Scientist: The target is a BrnT family toxin from Blastochloris sulfoviridis: MYKIINHVHEFEWDEAKRLSNIEKHGVDFEDIAPAFDDEGALHIQDNRFSYGEERFIMIARYEKIILSIVYTPRGEKTRIISARAANLKERALYERS

The starting nanobody, numbered sequentially, is: QVQLVESGGGSVQPGESLRLSCQASGRISSLYNVAWYRQAPGKQRELVARIKFTGTIEYGDSAWGRFTISRDNTRNTVYLQMTSLNVEDTAVYYCNGKRRILGELVESNNYWGRGTQVTVSS

This is the structural model for those sequences.
Amino acid sequence: MYKIINHVHEFEWDEAKRLSNIEKHGVDFEDIAPAFDDEGALHIQDNRFSYGEERFIMIARYEKIILSIVYTPRGEKTRIISARAANLKERALYERS
Amino acid sequence: QVQLVESGGGSVQPGESLRLSCQASGRISSLYNVAWYRQAPGKQRELVARIKFTGTIEYGDSAWGRFTISRDNTRNTVYLQMTSLNVEDTAVYYCNGKRRILGELVESNNYWGRGTQVTVSS
């Protein structure tokens, strides 16, 4: 027998970006933290930002869909930049494992 | 390339405590999904505890109530605090990390340390 205890990991984001992401993609940053616990999550370093902090694209399952999430580590926090349903190429990458 | 290094094992008497550490070496990432497993002689490897990226924790039946898993992201280290140890806890304890990174290099989803021995005897 074992018990699952949610340990709070802090996420952050720009609120205007959260609202625009809902409008554009139908995905709310407030809901998608469980995607980061997907053991099948695929992380891709996003080299489009070569100066400053590292950015990653995570392709991960959330409930019944696969998401493409852009994030950057911020010390103890994770900053979510954008999130949307994965496209066909991204889904193929995720499922090749 | 990621290596996991366990430490903190040793010999103790029943009722005593130990704290195991698992630290990633090489390229460091706080995104690892980390678990402790153990294997006693003649038994199958079993889950002791897992801590996921968000901090969600799972405990195996043998660990519940006595062991605590925790993570220190500034040190990129996961701990297993073991208390009220008994002889049945004697085993090799393995750190396991899971993460999948796509790149030019060979992708690996599953990393294991070499293990650290815990022996409980009077």

Colleague: Every structure and every gain, loss or tie is a computational estimate, not a measurement.

Scientist: What does the first trial, binder isoleucine 101 to leucine in CDR3, do?

Colleague: Predicted affinity rises. Ile101 rests against target His43, while leucine also reaches Phe56. Branching farther from the backbone probably helps it cover both rings. This becomes the template.

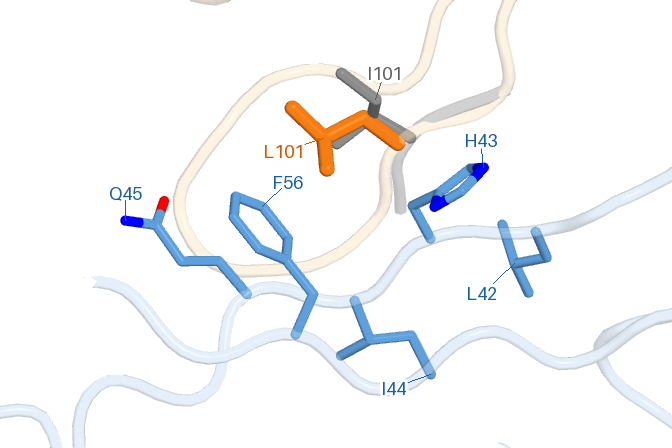
Isoleucine 101 to leucine near target His43 and Phe56, with the old side chain gray, the new orange and target residues blue. Here and below, any dashes link polar atoms that lie close in one sampled model; the text counts only contacts that most of the models share.

Scientist: What about threonine 54 to arginine in CDR2, with lysine 98 to aspartate in CDR3?

Colleague: Predicted binding is far weaker, with no reliable pose. Thr54 hydrogen-bonds to target Asp37 beside Phe11, and Lys98 forms a salt bridge with target Glu39. Arginine may be too bulky, and aspartate may repel Glu39, but their effects aren't separable.

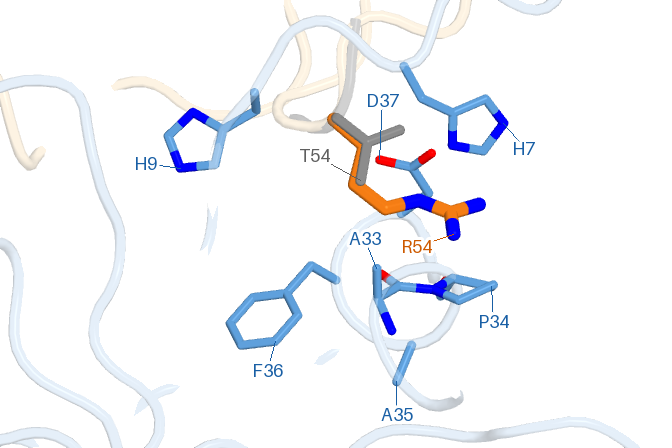
Threonine 54 to arginine, overlaid on the earlier pose near target His9 and Asp37.

Scientist: And tyrosine 59 to phenylalanine in CDR2, with leucine 101 to methionine?

Colleague: The pair is superior by the score and is carried forward. Methionine keeps target His43 and Phe56, perhaps fitting them more flexibly. Tyr59 has a backbone hydrogen bond to target Tyr2 and contact with Ile4, whereas Phe59 only grazes that strand. These contacts don't explain the gain.

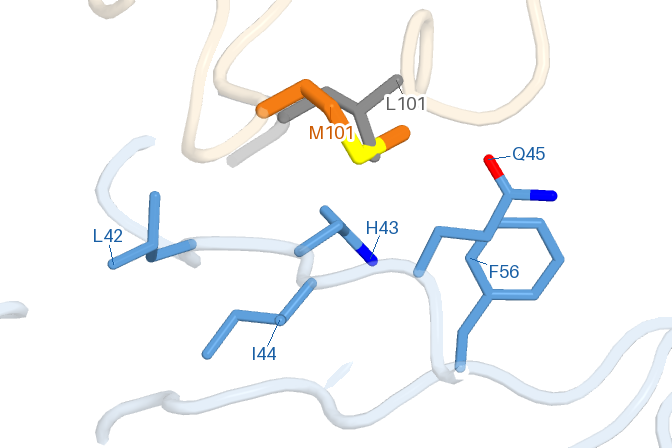
Leucine 101 to methionine beside target His43 and Phe56.

Scientist: Suppose we change isoleucine 57 to leucine in CDR2 and return phenylalanine 59 to tyrosine?

Colleague: That is predicted to be neutral, so the template stays. Tyr59 regains target Tyr2 and Ile4, while position 57's backbone hydrogen bond moves from target Ile5 to Ile4. Binder Thr74 loses its bond to target Glu76, possibly offsetting the additions.

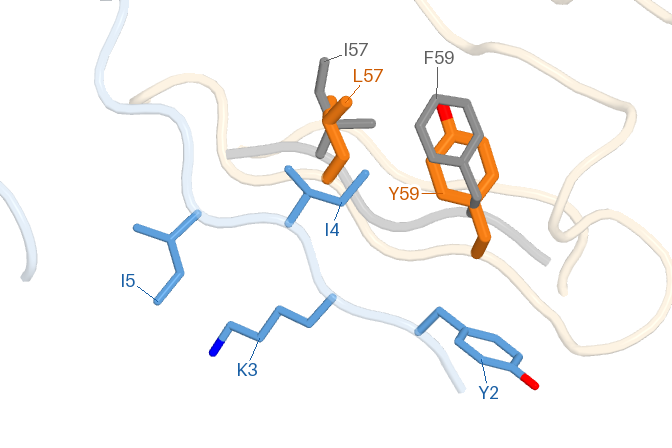
Isoleucine 57 to leucine and phenylalanine 59 to tyrosine along target Tyr2 to Ile5.

Scientist: How does isoleucine 57 to leucine fare alone?

Colleague: Predicted affinity holds steady, and the template is unchanged. The backbone bond again shifts from target Ile5 to Ile4, and such pairing needn't depend on one particular side chain. Comparison with the previous trial suggests that the hydroxyl at 59 matters little.

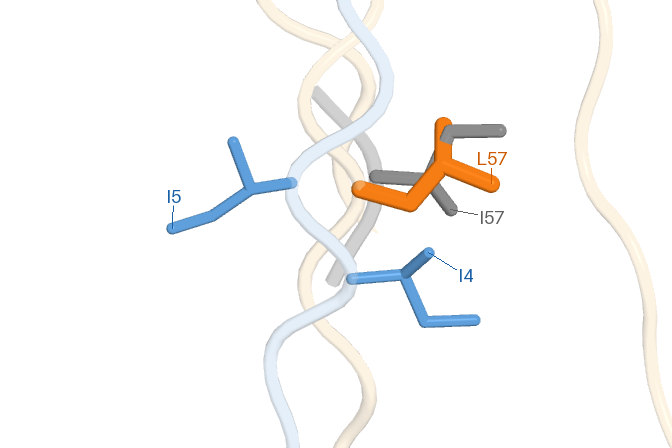
Isoleucine 57 to leucine beside target Ile4 and Ile5.

Scientist: What happens with phenylalanine 53 to glutamate and threonine 56 to glutamate, both in CDR2?

Colleague: Predicted affinity falls sharply, and the complex becomes uncertain. Phe53 nestles among target His9, Phe11, Phe36 and Thr78, while Thr56 hydrogen-bonds to target Asn6. Replacing an aromatic contact and adding negative charges near target Asp37 could both be costly.

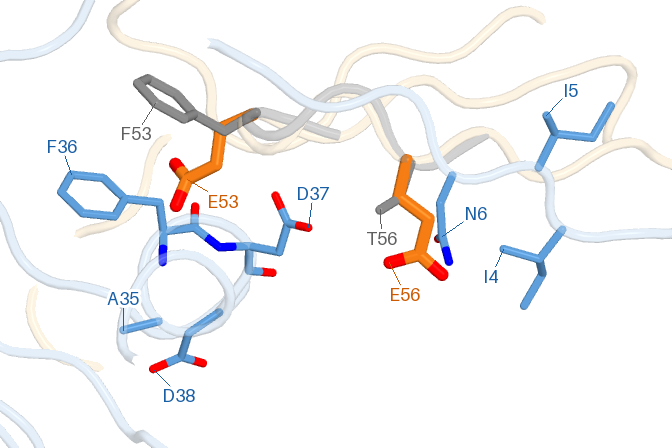
Phenylalanine 53 and threonine 56 to glutamate, overlaid on the earlier pose near target Asn6, Phe36 and Asp37.

Scientist: Take asparagine 33 to tyrosine in CDR1, with glutamate 58 to glutamine in CDR2.

Colleague: They are predicted to be strongly deleterious, leaving no dependable placement. Asn33 only brushes target Asp37 and Glu39, and Glu58 lies against target Ile4. Tyrosine might crowd the acidic loop, but such modest contacts don't establish a cause.

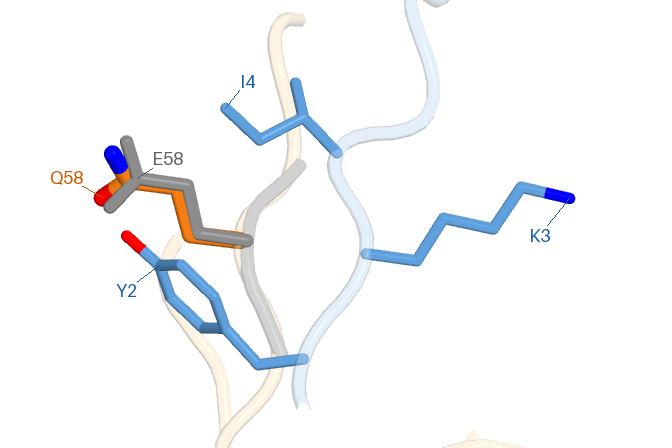
Glutamate 58 to glutamine, overlaid on the earlier pose near target Tyr2, Lys3 and Ile4.

Scientist: And isoleucine 57 to methionine?

Colleague: It ties by the score and isn't kept. Its backbone bonds to target Ile4 instead of Ile5, and it also leans against Ile4, while binder Thr54 loses contact with target Phe11. Position 57 seems to tolerate several hydrophobic shapes.

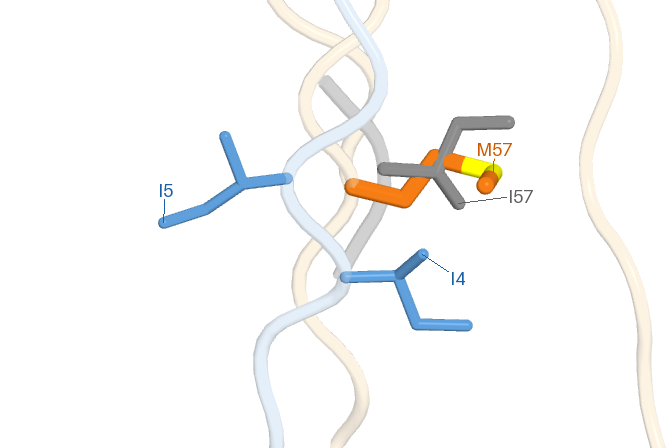
Isoleucine 57 to methionine near target Ile4 and Ile5.

Scientist: What about serine 29 to aspartate in CDR1, with arginine 100 to valine in CDR3?

Colleague: Predicted binding is weaker. Neither residue at 29 makes lasting target contact. Arg100 hydrogen-bonds to the backbone of target Gly40, Leu93, Tyr94 and Arg96, and lies against Leu42 and Tyr94. Valine cannot supply that network and instead touches target His43, Ile44 and Phe56. Losing arginine is the likelier cause.

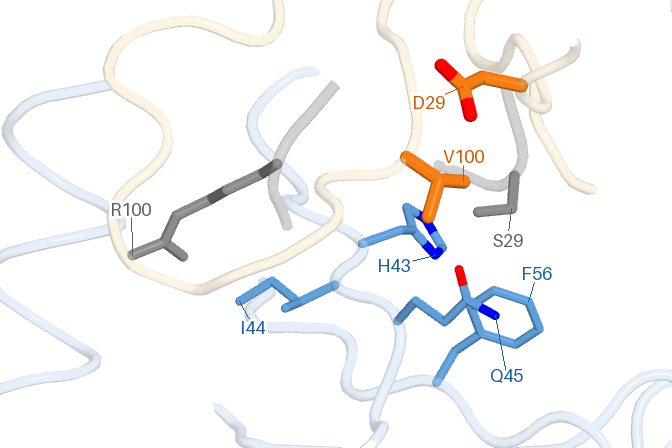
Arginine 100 to valine and serine 29 to aspartate, with the old binder overlaid on the new pose near target His43 and Phe56.

Scientist: Then arginine 100 to leucine by itself?

Colleague: It is far inferior by the score, with no trustworthy pose. Leucine could offer hydrophobic contact to target Leu42 and Tyr94, but it lacks arginine's guanidinium group. Donating hydrogen bonds to the target's backbone carbonyls appears central here.

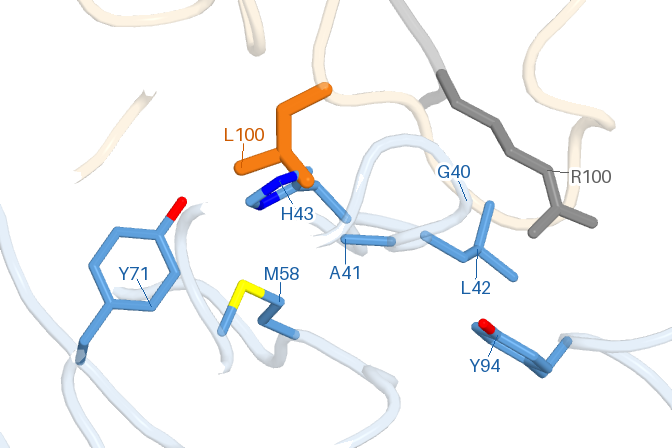
Arginine 100 to leucine, overlaid on the earlier pose near target Gly40, Leu42 and Tyr94.

Scientist: How about threonine 54 to lysine?

Colleague: Predicted affinity drops steeply, and no convincing complex emerges. Thr54 fits against target Phe11, Ala33 and Asp37, bonding to Asp37 through both backbone and side chain. Despite its complementary charge, lysine is probably too long, as arginine may have been.

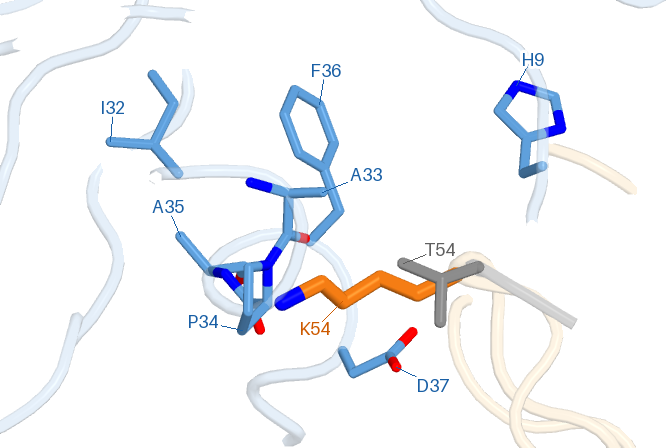
Threonine 54 to lysine, overlaid on the earlier pose near target Ala33 and Asp37.

Scientist: And threonine 54 to valine, with glutamate 107 to serine in CDR3?

Colleague: This combination is predicted to be deleterious. Valine, similar in shape to threonine, keeps the backbone bonds to target His9 and Asp37 but has no hydroxyl for Asp37. Ser107 gives up Glu107's salt bridge with target Arg96. Either loss could matter.

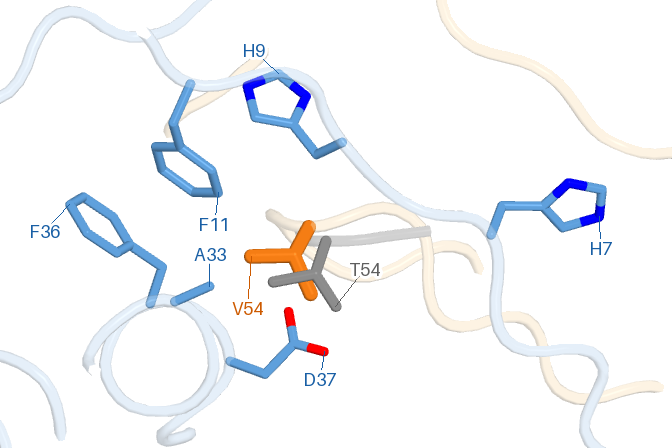
Threonine 54 to valine among target His9, Phe11, Phe36 and Asp37.

Scientist: What follows from asparagine 33 to glutamine with isoleucine 57 to threonine?

Colleague: Predicted binding is much weaker, and the pose is unresolved. Glutamine lengthens a side chain skimming target Asp37 and Glu39, while threonine adds polarity where Ile57 pairs with target Ile5. Both trials enlarging Asn33 fare badly, though neither isolates it.

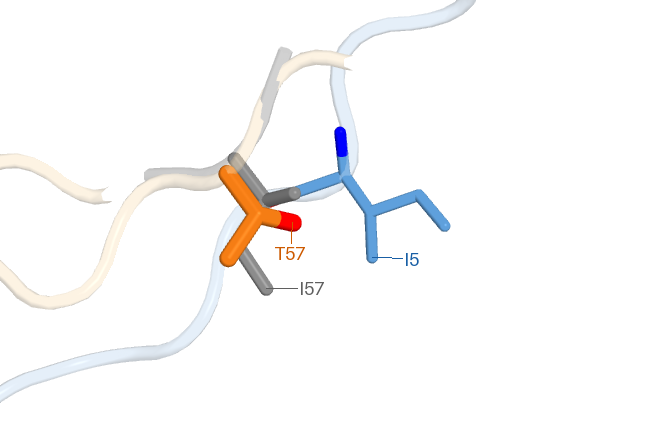
Isoleucine 57 to threonine, overlaid on the earlier pose beside target Ile5.

Scientist: And arginine 100 to proline?

Colleague: The mutation is predicted to be severely deleterious, without a credible binding mode. Proline removes the side chain that bonds to target Gly40, Leu93, Tyr94 and Arg96. It also lacks a backbone NH, which could disturb pairing with target His43.

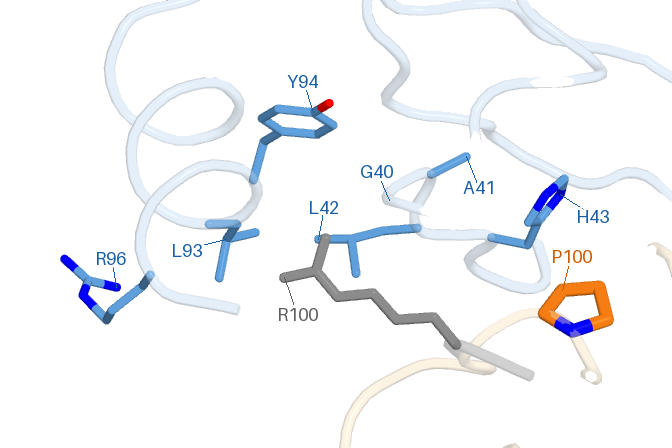
Arginine 100 to proline near target Gly40, His43, Leu93 and Tyr94.

Scientist: Consider isoleucine 57 to leucine with methionine 101 to isoleucine.

Colleague: Predicted affinity falls. Leu57 makes its familiar backbone switch to target Ile4, while Ile101 keeps target His43 but loses Phe56. Since Leu57 alone is neutral on this template, the shorter reach at 101 is probably responsible.

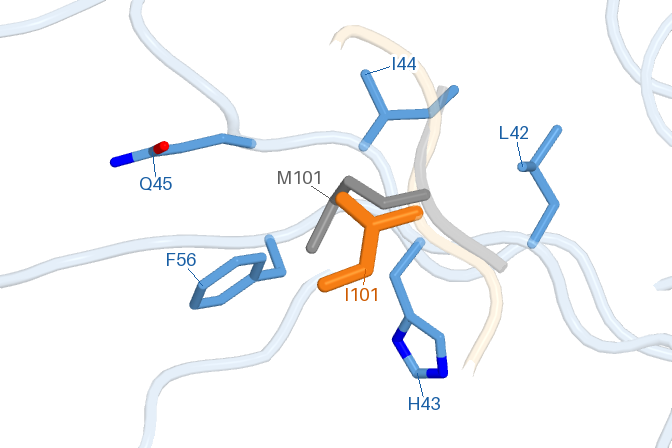
Methionine 101 to isoleucine beside target His43 and Phe56.

Scientist: What about tyrosine 32 to asparagine in CDR1, with glycine 55 to arginine in CDR2?

Colleague: Predicted binding is stronger, making this the template. Asn32 trades tyrosine's contacts with target His43 and Tyr71 for hydrogen bonds to the backbone of Glu39 and Ala41. Where glycine hardly meets the target, Arg55 hydrogen-bonds to His9 and forms a salt bridge with Glu76. Either mutation, or both, may help.

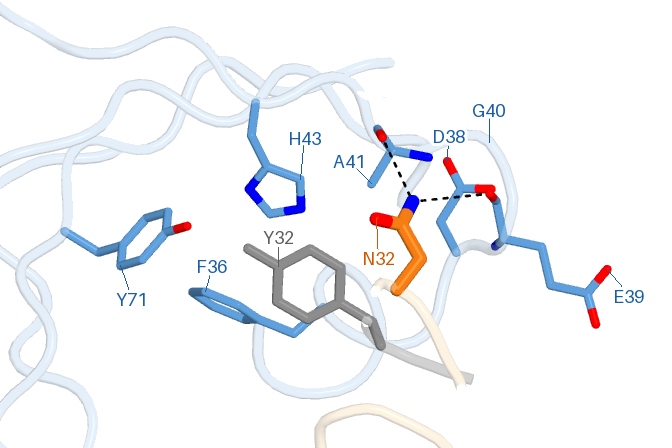
Tyrosine 32 to asparagine near target Glu39, Ala41, His43 and Tyr71.

Scientist: Now isoleucine 57 to leucine, with asparagine 110 to serine in CDR3?

Colleague: The pair is predicted to be neutral and isn't carried forward. Both residues at 57 now bond to the backbone of target Ile4, and neither at 110 engages the target steadily, so little changes.

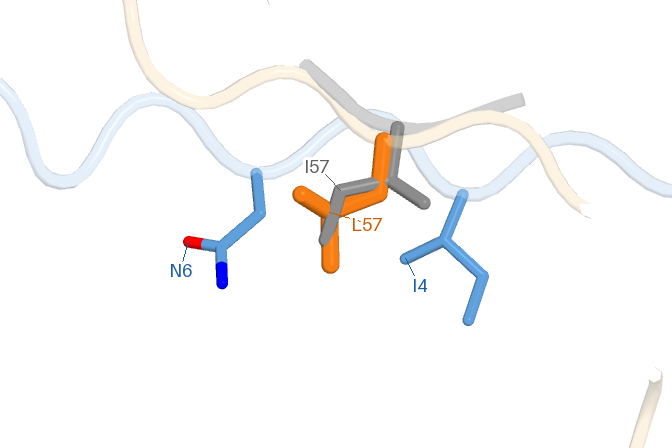
Isoleucine 57 to leucine near target Ile4 and Asn6.

Scientist: And leucine 31 to phenylalanine in CDR1, with isoleucine 57 to leucine?

Colleague: Predicted affinity rises, and both enter the template. Neither residue at 31 has a persistent target contact, and Leu57 keeps the bond to target Ile4. Elsewhere, binder Asn32 settles against target Glu39, and binder Arg55 bonds to the backbone of target Glu76. Phe31 might act indirectly, but the mutated residues' own contacts don't explain the gain.

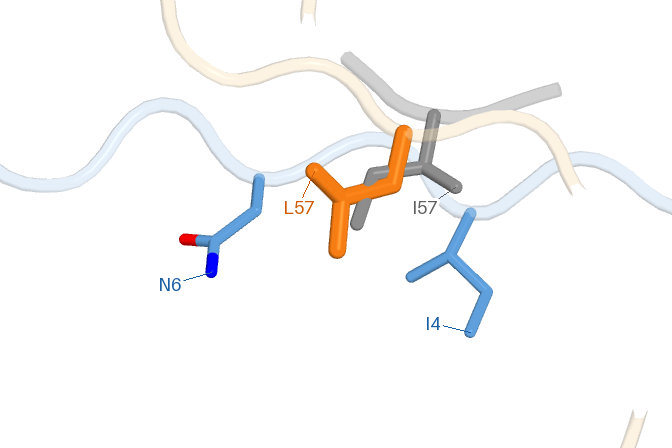
Isoleucine 57 to leucine, shown with target Ile4 and Asn6.

Scientist: What does asparagine 32 to methionine, with lysine 98 to tyrosine, do?

Colleague: It is far inferior by the score. Met32 touches target Ala41 and His43 but loses asparagine's hydrogen bonds to them and to Glu39. Tyr98 only skims Glu39, without lysine's salt bridge. Together, they probably leave this acidic loop short of polar partners.

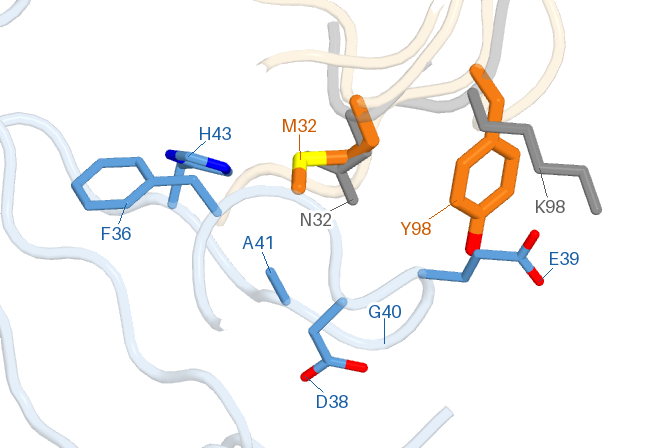
Asparagine 32 to methionine and lysine 98 to tyrosine near target Glu39, Ala41 and His43.

Scientist: Which design is best overall?

Colleague: The template carrying Phe31, Asn32, Arg55, Leu57, Phe59 and Met101. It has a confidently modelled interface and far stronger predicted binding than the start: QVQLVESGGGSVQPGESLRLSCQASGRISSFNNVAWYRQAPGKQRELVARIKFTRTLEFGDSAWGRFTISRDNTRNTVYLQMTSLNVEDTAVYYCNGKRRMLGELVESNNYWGRGTQVTVSS

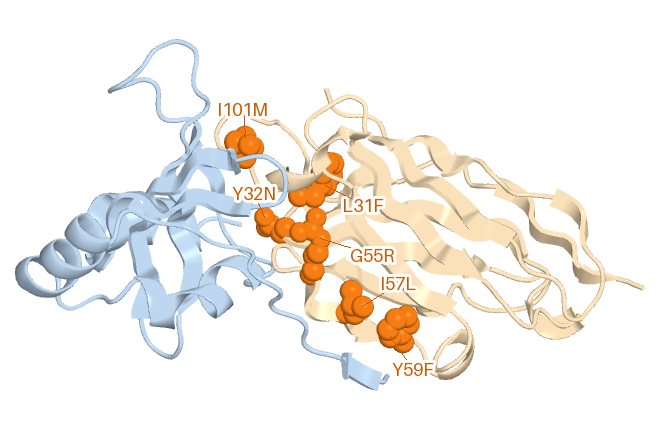
The final complex, with the target pale blue, the binder pale orange and side chains that differ from the start as orange spheres.

Scientist: So what does this target want from a binder?

Colleague: In CDR3, the predictions favor Arg100 bonding to the target's backbone at Gly40 and around Tyr94, and methionine or leucine at 101 reaching target His43 and Phe56. In CDR2, they favor aromatic Phe53 against target Phe36, small hydroxyl-bearing Thr54 at target Asp37, and backbone pairing with the target's first strand, where 57 accepts several hydrophobic residues.

They also favor polar partners for the target's acidic patches: Asn32 and Lys98 around Glu39, and Arg55 between Glu10 and Glu76, though these are never varied alone. They argue against replacing Arg100, long basic residues at 54 and isoleucine at 101. Less certainly, they disfavor enlarging Asn33 or adding negative charge near target Asp37 and Glu39.